Mutating an antibody Fv against an Enterococcus winged helix-turn-helix protein

The target was a winged helix-turn-helix domain-containing protein from Enterococcus.

Target sequence: MEFKILRLLMASPGRVFTKKQIYEAVWEDTYIVDDNNIMVYINRLREKLGTRKEESYIQTIRGLGYKIVP

Starting Fv, with VH and VL each numbered sequentially: VH: QVQLQQSGAEVKKPGSSVKVSCKASGGSFSKQGISWVRQAPGQGLEWMGGIFPILDMLNYAQKFQGRVTITADESTSTAYMELSSLRSEDTAVYYCAQGPRLGVTLYYWGKGTLVTVSS VL: SYVLTQPPSASGTPGQRVAISCSGSNSNTGLGDVHWYQQLPGAAPKLLIYSNNKRPSGVPDRFSGSNSGTSASLAISRLQSEDEADYYCAAFDISLVQIVFGGGTKVTVL

Co-folded model of the target and the binder:
């Protein structure tokens, strides 16, 4: 799952993807309920990618979703 | 800034293998994306495979699966592509190209290595 | 075969505008960015447009790009004789986990 989320974010760096958009693209299914799985995978990705200039490569856009920055 | 120096032209017989090198200079090699792209005479660009560092992954185009091997040596800043079981239709210019860690753009390109497969 | 579809050729006279289409699918041009490469005769490809509409340093502003989902476009305004080249669109396909190209468009300056 981490890998599938990462390849989506990497395909369009700087684009904000909502939890719904991530879920439907990665699980290829209808987003039903926030089960916290996306947030768990985002945190694991953050740990693996490390930081640049004291910021994560994956940014949370509060109230909207996630993006990867170069 | 980054320069990609590829190995010289090669002439090969059908059934043999070729290994093309690509040495990076003028920048960081570690954690950079490397792709191999070929172009047969008069044809378009064809992605063969590459290293996607942020995915911690090496992938190959389905057409070349089982015949292509891509490796890298960080100590020498050199990537390699080996294509086995060569056929005449493998005659092409083979490019290496490098992109950023977090993207899929191919910003730096080698000059190409002509591989001719003839009997 | 090429995953992305481009017209095989396009032409114009100096000063005209030429546009090149690039058709893809949701897994490539829809969810991802489109990039364009210029290949002058006898040369290696060169990055021309990245992330749909951005120009690297040194690329003139008469080159522009757009992406409206499964269809993208490169436009060359104020066409010049040095623009005679092959142009390739590219994208990352999230299902194949590959960089995919179009078949290329040969631009001729008449």
């Amino acid at each position: 799952m981490e890998f599938k989320i990462l390849r989506l974010l990497m395909a369009s760096p700087g684009r904000v993807f909502t939890k719904k958009q991530i879920y439907e693209a990665v699980w290829e299914d209808t987003y039903i309920v926030d089960d916290n799985n996306i947030m768990v995978y985002i945190n694991r990705l953050r740990e693996k990618l490390g930081t640049r200039k004291e910021e994560s490569y994956i940014q949370t856009i509060r109230g909207l979703g996630y993006k990867i920055v170069p | 800034q980054v320069q990609l120096q590829q190995s010289g032209a090669e002439v090969k017989k059908p059934g043999s293998s070729v290994k093309v090198s690509c040495k990076a200079s003028g920048g960081s090699f570690s954690k950079q994306g490397i792709s191999w792209v070929r172009q047969a005479p008069g044809q378009g660009l064809e992605w063969m495979g590459g290293i996607f560092p942020i995915l911690d992954m090496l992938n190959y185009a389905q057409k070349f699966q089982g015949r292509v091997t891509i490796t890298a040596d960080e100590s020498t800043s050199t990537a390699y592509m080996e294509l086995s079981s060569l056929r005449s239709e493998d005659t092409a210019v083979y490019y290496c190209a490098q992109g950023p860690r977090l993207g899929v753009t191919l910003y730096y390109w080698g000059k190409g290595t002509l591989v001719t497969v003839s009997s | 075969s090429y995953v992305l579809t481009q017209p095989p050729s396009a032409s114009g006279t100096p000063g005209q505008r030429v546009a090149i289409s690039c058709s893809g699918s949701n897994s490539n041009t829809g969810l991802g960015d489109v990039h364009w490469y210029q290949q002058l005769p006898g040369a290696a490809p060169k990055l021309l447009i990245y992330s749909n509409n951005k120009r690297p340093s040194g690329v003139p502003d008469r080159f522009s790009g757009s992406n409206s989902g499964t269809s993208a476009s490169l436009a060359i305004s104020r066409l010049q004789s040095e623009d005679e080249a092959d142009y390739y669109c590219a994208a990352f396909d999230i299902s194949l986990v590959q960089i995919v190209f179009g078949g290329g468009t040969k631009v001729t300056v008449l």

All structures and outcomes here were computed predictions, not measurements.

The first candidate carried VL F92P in CDR-L3. The starting design had no reliable pose, so the phenylalanine's partners were unknown. Of the two designs, the better predicted binder was the starting one, which remained the running best. The variant also lacked a dependable pose, leaving no contacts to explain the difference.

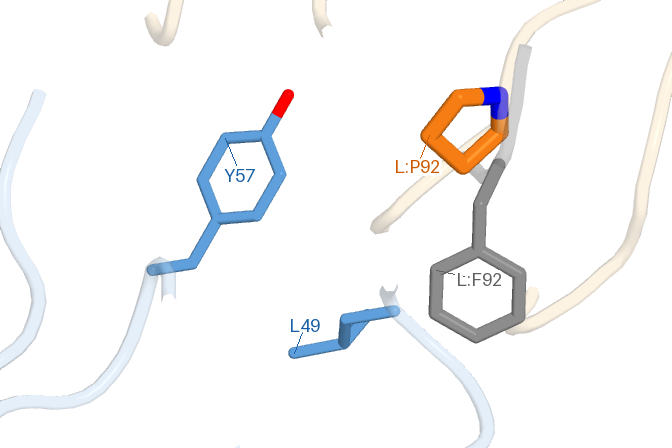
VL F92P near target Leu49 and Tyr57, with the old binder laid onto the new pose (old side chain gray, new orange, target residues blue). The close-ups each come from a single predicted structure, whose polar contacts are dashed; some don't hold up in repeat predictions, and the text doesn't count them.

VL F92R put a positive charge at the same position. Carrying it, the binder was expected to attach less firmly. Its placement stayed uncertain, though the two results hinted that the aromatic ring was useful.

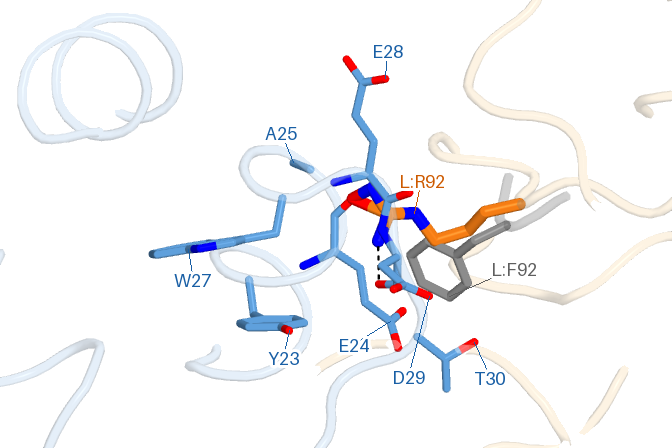
VL F92R near target Glu24, Trp27 and Glu28, with the old binder laid onto the new pose.

The next candidate paired VL L31F and D33N in CDR-L1, enlarging a leucine and neutralizing an aspartate, neither with known partners. This form was predicted to grip less tightly. No clear pose emerged, and the two effects could not be separated.

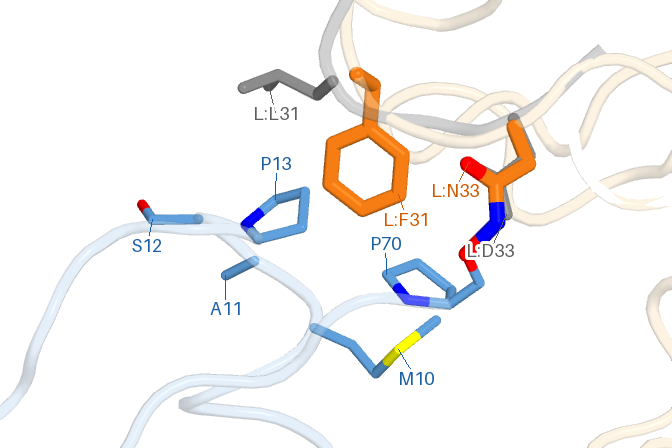
VL L31F and D33N near target Ala11, Ser12 and Pro13, with the old binder laid onto the new pose.

VH R101E reversed the charge of a CDR-H3 arginine whose contacts were likewise undefined. The predicted outcome was a large gain, and this candidate became the running best. The complex now had a well-defined pose, in which VH Glu101 formed a salt bridge with target Arg52. The original arginine had probably been repelled from that site.

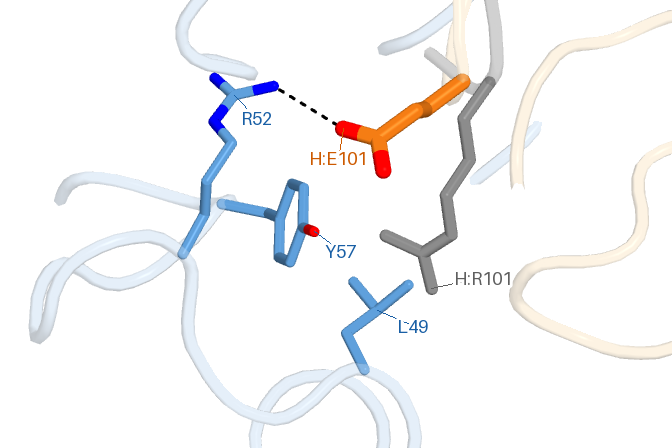
VH R101E with target Leu49, Arg52 and Tyr57.

VH E101H replaced that bridging glutamate, alongside VL T29I at a CDR-L1 threonine with no consistent target contact. Taken together, the mutations appeared to disfavor modelled binding strongly. The pose became uncertain, plausibly because a mostly neutral histidine could not sustain the salt bridge, although the VL mutation may have contributed.

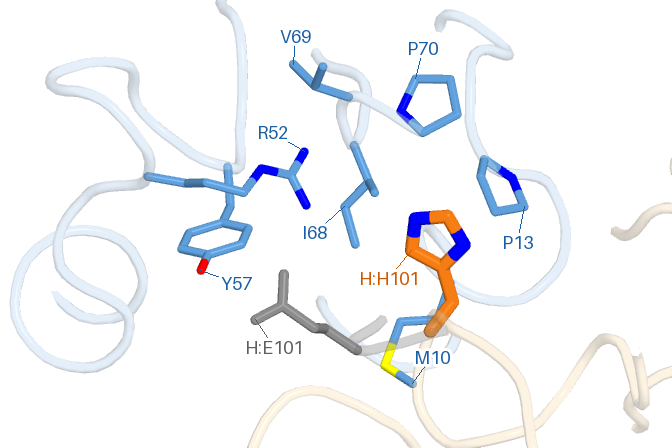
VH E101H laid onto the earlier pose, near target Arg52, Tyr57 and Ile68.

VL G32V added a branched side chain where a CDR-L1 glycine had just grazed target Ala11 and Ser12. Between this variant and the running best, the better predicted binder was by far the running best. The variant could not be placed reliably. Valine may have crowded the target or distorted a turn that needed glycine's flexibility.

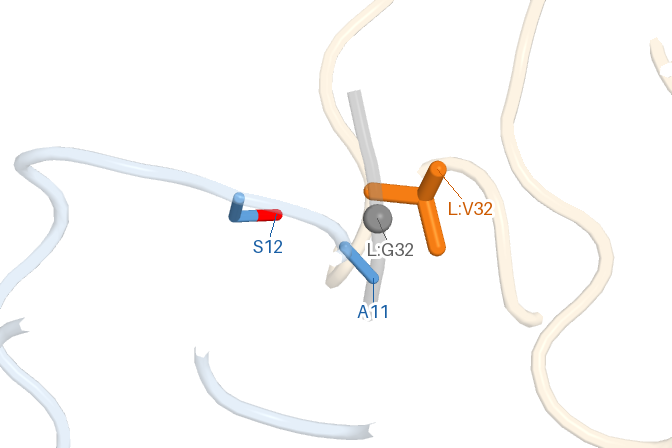
VL G32V with target Ala11 and Ser12.

VL V97A shortened a CDR-L3 valine that rested against target Arg7. With it, the binder was expected to attach about as firmly, and the running best stood. Alanine still touched Arg7, suggesting that valine's extra bulk added little.

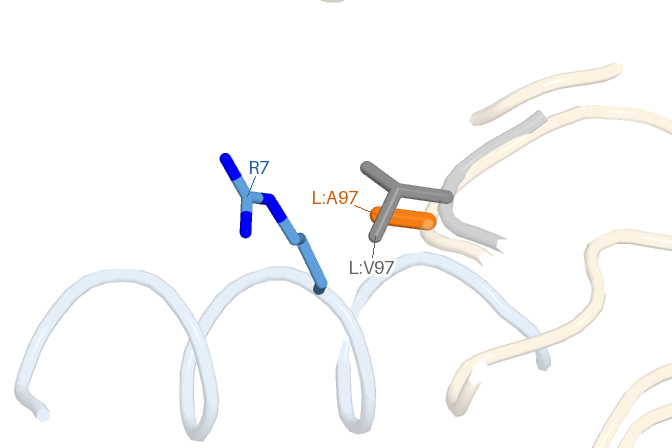
VL V97A with target Arg7.

VH G103L enlarged a CDR-H3 glycine that lightly brushed target Met10 and Pro13. This form was computed to hold the target less tightly. Leucine lay against target Pro13 and Pro70, and VH Lys31 gained a hydrogen bond to target Tyr57. However, VH Ile54 left target Leu49 and Tyr57, and VH Leu55 left target Lys48. The added bulk apparently bought local contact at the expense of CDR-H2.

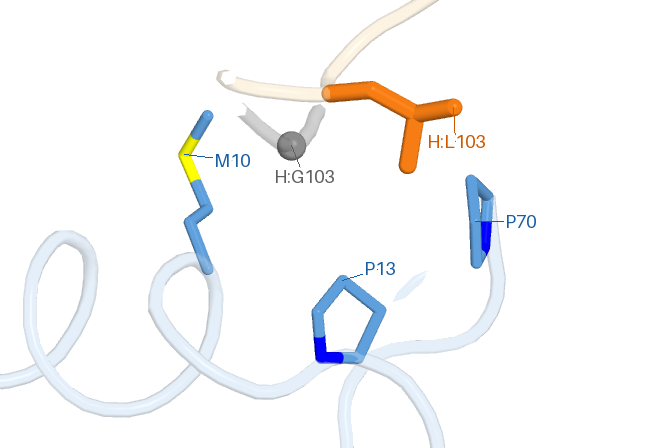
VH G103L with target Met10, Pro13 and Pro70.

VL D33L replaced an aspartate that lay against target Ser12, hydrogen-bonded to it, and shared a backbone-to-backbone hydrogen bond with target Ala11. Relative to the running best, the predicted outcome was a large loss. No trustworthy pose remained, probably because leucine's side chain could offer the serine no polar partner.

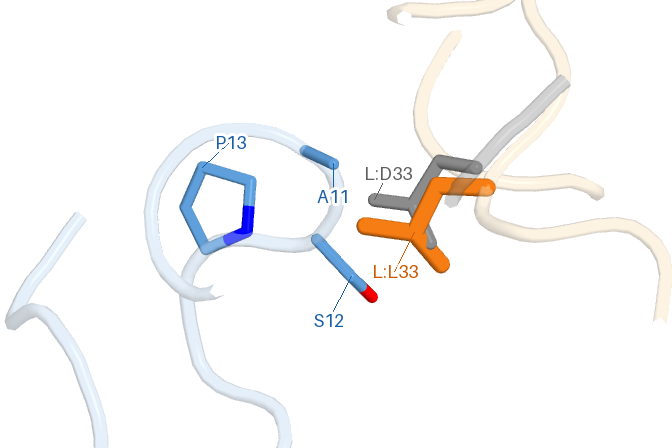
VL D33L laid onto the earlier pose, near target Ala11, Ser12 and Pro13.

VH E101Q neutralized the partner of target Arg52, while VL G30N changed a CDR-L1 glycine whose backbone hydrogen-bonded to target Arg15. As a pair, they appeared to weigh heavily against predicted binding. The pose was again unresolved. Since glutamine nearly matches glutamate in shape, the result was consistent with a need for the charge, but losing the glycine could also explain it.

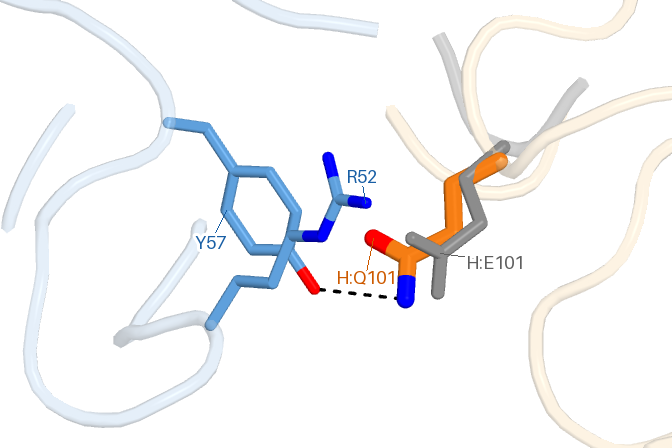
VH E101Q with target Arg52 and Tyr57.

Another candidate combined VL G30T, at that same glycine, with VL I94V, which trimmed a CDR-L3 isoleucine touching target Leu8. Of the two designs, the running best was much the better predicted binder. The variant had no settled pose, so its contacts could not show which mutation was responsible.

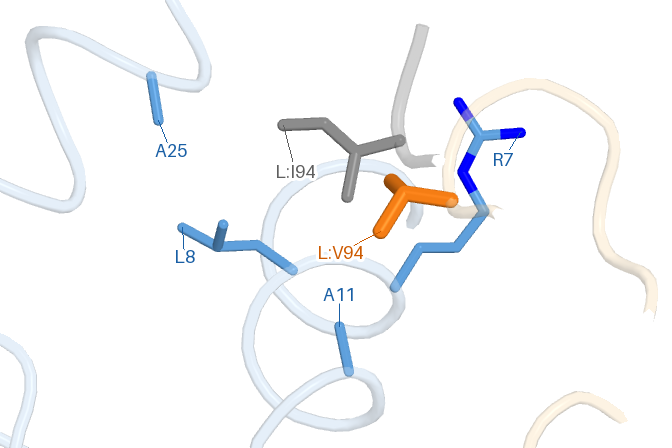
VL I94V in the double mutant, with target Arg7, Leu8, Ala11 and Ala25.

VL I94V was then made alone. Carrying it, the binder was expected to attach with roughly equal firmness, and the mutation was not kept. Valine preserved the contact with target Leu8. This pointed to G30T as the source of the preceding loss, perhaps because the loop needed glycine to present its backbone to target Arg15.

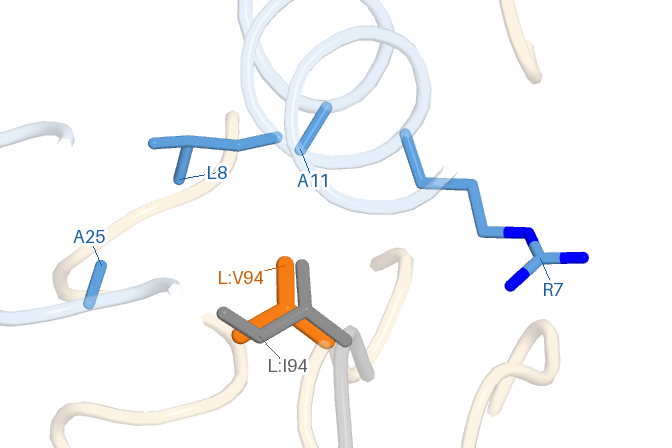
VL I94V alone, with target Arg7, Leu8, Ala11 and Ala25.

VH L102M altered a CDR-H3 leucine nestled among target Met10, Leu49, Tyr57 and Ile68. The methionine form was predicted to grip less tightly. Of those partners, it retained only Tyr57 and Ile68. Elsewhere, VH Met57 left target Met10, VH Leu55 reached target Leu6, and a hydrogen bond to target Ser12 passed from VL Asp33 to the backbone of VL Leu31. A flexible, unbranched chain may have fitted this hydrophobic patch less snugly.

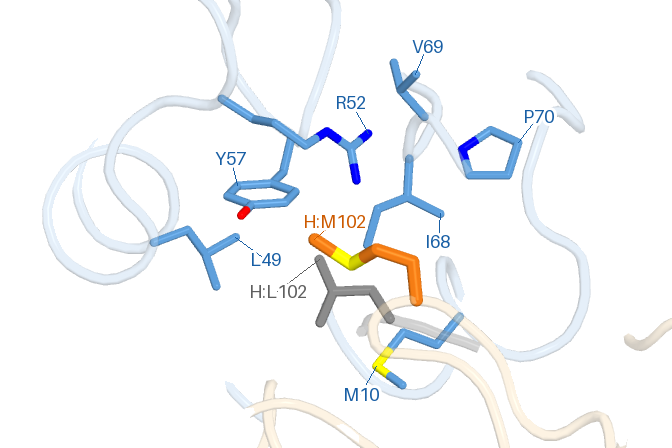
VH L102M with target Met10, Leu49, Tyr57 and Ile68.

VH L102I moved the same leucine's branch point, and VH V104T added a hydroxyl where a CDR-H3 valine skimmed target Met10. The computed outcome was a gain, and both mutations entered the running best. Isoleucine kept target Tyr57 and Ile68 while exchanging Met10 and Leu49 for Pro13 and Pro70. Threonine still only skimmed Met10. CDR-H2 contacts shifted too: VH Ile54 replaced VH Met57 against target Met10, and VH Leu55 traded target Lys48 and Leu49 for Leu6 and Arg7. A better fit by isoleucine was plausible, but neither mutation was tested alone.

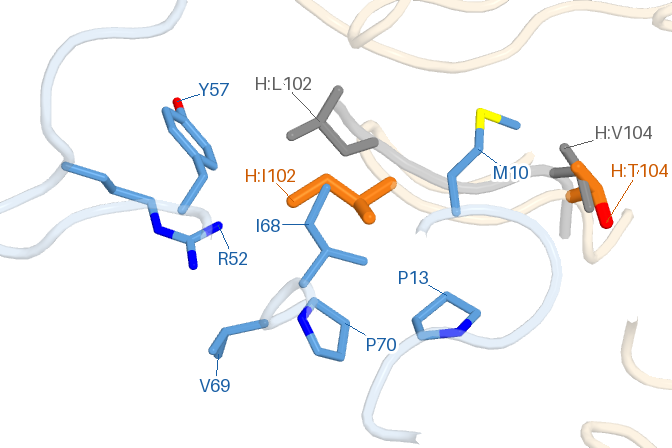
VH L102I and V104T with target Met10, Pro13, Tyr57, Ile68 and Pro70.

VL V97D put an acid in place of the valine lying against target Arg7. Taken on its own, it appeared to favor modelled binding and was carried forward. Aspartate kept the packing and added a salt bridge to Arg7, the likely source of the gain. Meanwhile, VH Ile54 reached target Leu6, VH Leu55 returned to target Lys48 and Leu49 from Arg7 and Met10, and VL Phe92 lost touch with target Met10.

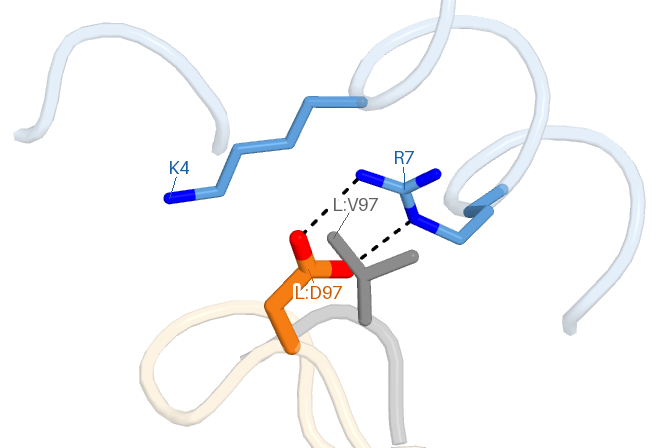
VL V97D near target Lys4 and Arg7, with the old binder laid onto the new pose.

VL D97F exchanged this new partner of target Arg7 for an aromatic ring. The better predicted binder of the two was the running best. Phenylalanine touched Arg7 without a salt bridge, and other contacts lapsed, including a hydrogen bond from the VL Ile94 backbone to target Lys4. Across valine, alanine, aspartate and phenylalanine, charge seemed to matter more than size.

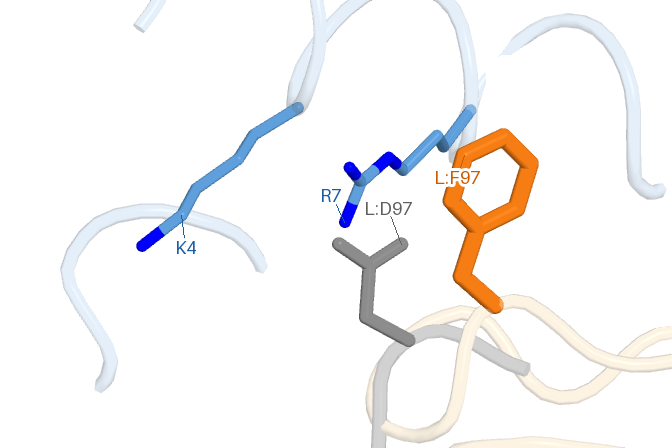
VL D97F with target Lys4 and Arg7.

VL F92N placed a small amide where phenylalanine now lay against target Arg7 and Ala11. With it, the binder was expected to attach far less firmly. Asparagine kept only Ala11. VH gained some contacts, but VH Ile54 left target Leu6 and Met10, and VH Ile102 left target Pro13. The ring probably helped seat both chains by covering the arginine's side chain.

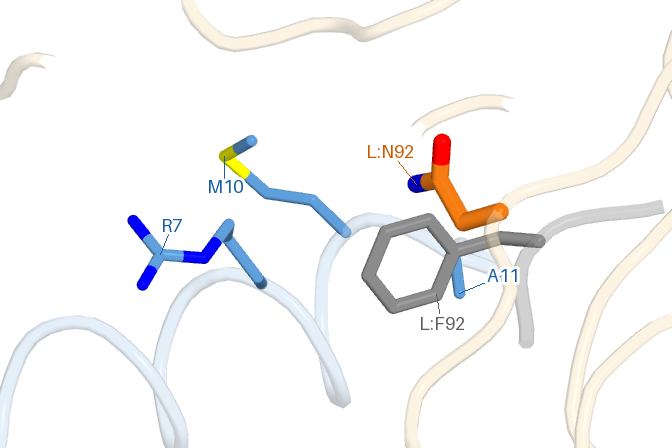
VL F92N with target Arg7, Met10 and Ala11.

VL L31Q replaced a leucine that touched target Leu8 and Phe17 and hydrogen-bonded through its backbone to target Arg15. This form was predicted to grip far less tightly. The backbone bond survived, but both hydrophobic contacts vanished. VH Ile54 also lost target Leu6, Met10 and Leu49, although VH Thr104 settled against Met10. A polar amide was probably a poor match for the leucine's nonpolar site.

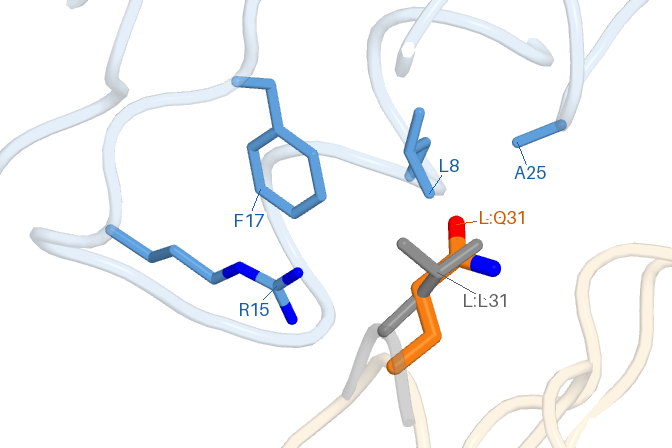
VL L31Q with target Leu8, Arg15 and Phe17.

The best design overall carried VH R101E, L102I and V104T with VL V97D. It had a confidently modelled interface and was predicted to bind far better than the starting design.

Final sequence: VH: QVQLQQSGAEVKKPGSSVKVSCKASGGSFSKQGISWVRQAPGQGLEWMGGIFPILDMLNYAQKFQGRVTITADESTSTAYMELSSLRSEDTAVYYCAQGPEIGTTLYYWGKGTLVTVSS VL: SYVLTQPPSASGTPGQRVAISCSGSNSNTGLGDVHWYQQLPGAAPKLLIYSNNKRPSGVPDRFSGSNSGTSASLAISRLQSEDEADYYCAAFDISLDQIVFGGGTKVTVL

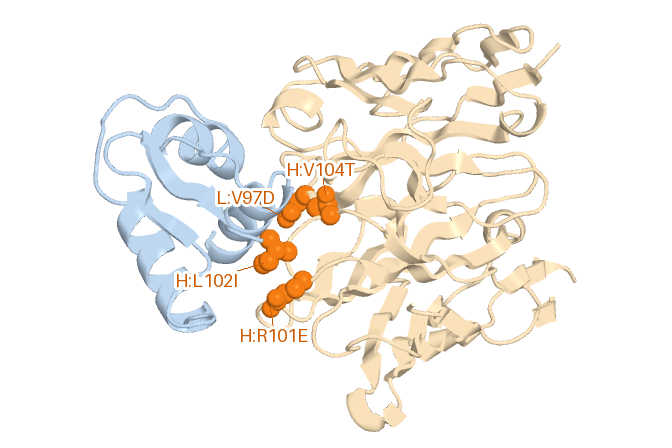
The final complex, with the target pale blue, the binder pale orange and the side chains that differ from the start as orange spheres.

For this target, the predictions favored hydrophobic packing supported by acids facing its arginines: glutamate at VH 101 for Arg52, with a hydrogen bond to Tyr57, and aspartate at VL 97 for Arg7. They favored a branched hydrophobic residue at VH 102 against target Tyr57 and Ile68, best as isoleucine accompanied by VH Thr104. They also preferred leucine at VL 31 against target Leu8 and Phe17, phenylalanine at VL 92 against target Arg7 and Ala11, and aspartate at VL 33 beside target Ser12. Either isoleucine or valine served at VL 94. VH Ile54, Leu55 and Met57, never mutated, covered the helical surface around target Phe3, Leu6 and Leu49.

The predictions argued against removing these acids, making VL 31 or VL 92 polar, or putting methionine at VH 102. They also discouraged adding bulk at VL Gly32, VH Gly103 and probably VL Gly30, where modest contact with the target did not mean that a larger residue would be tolerated.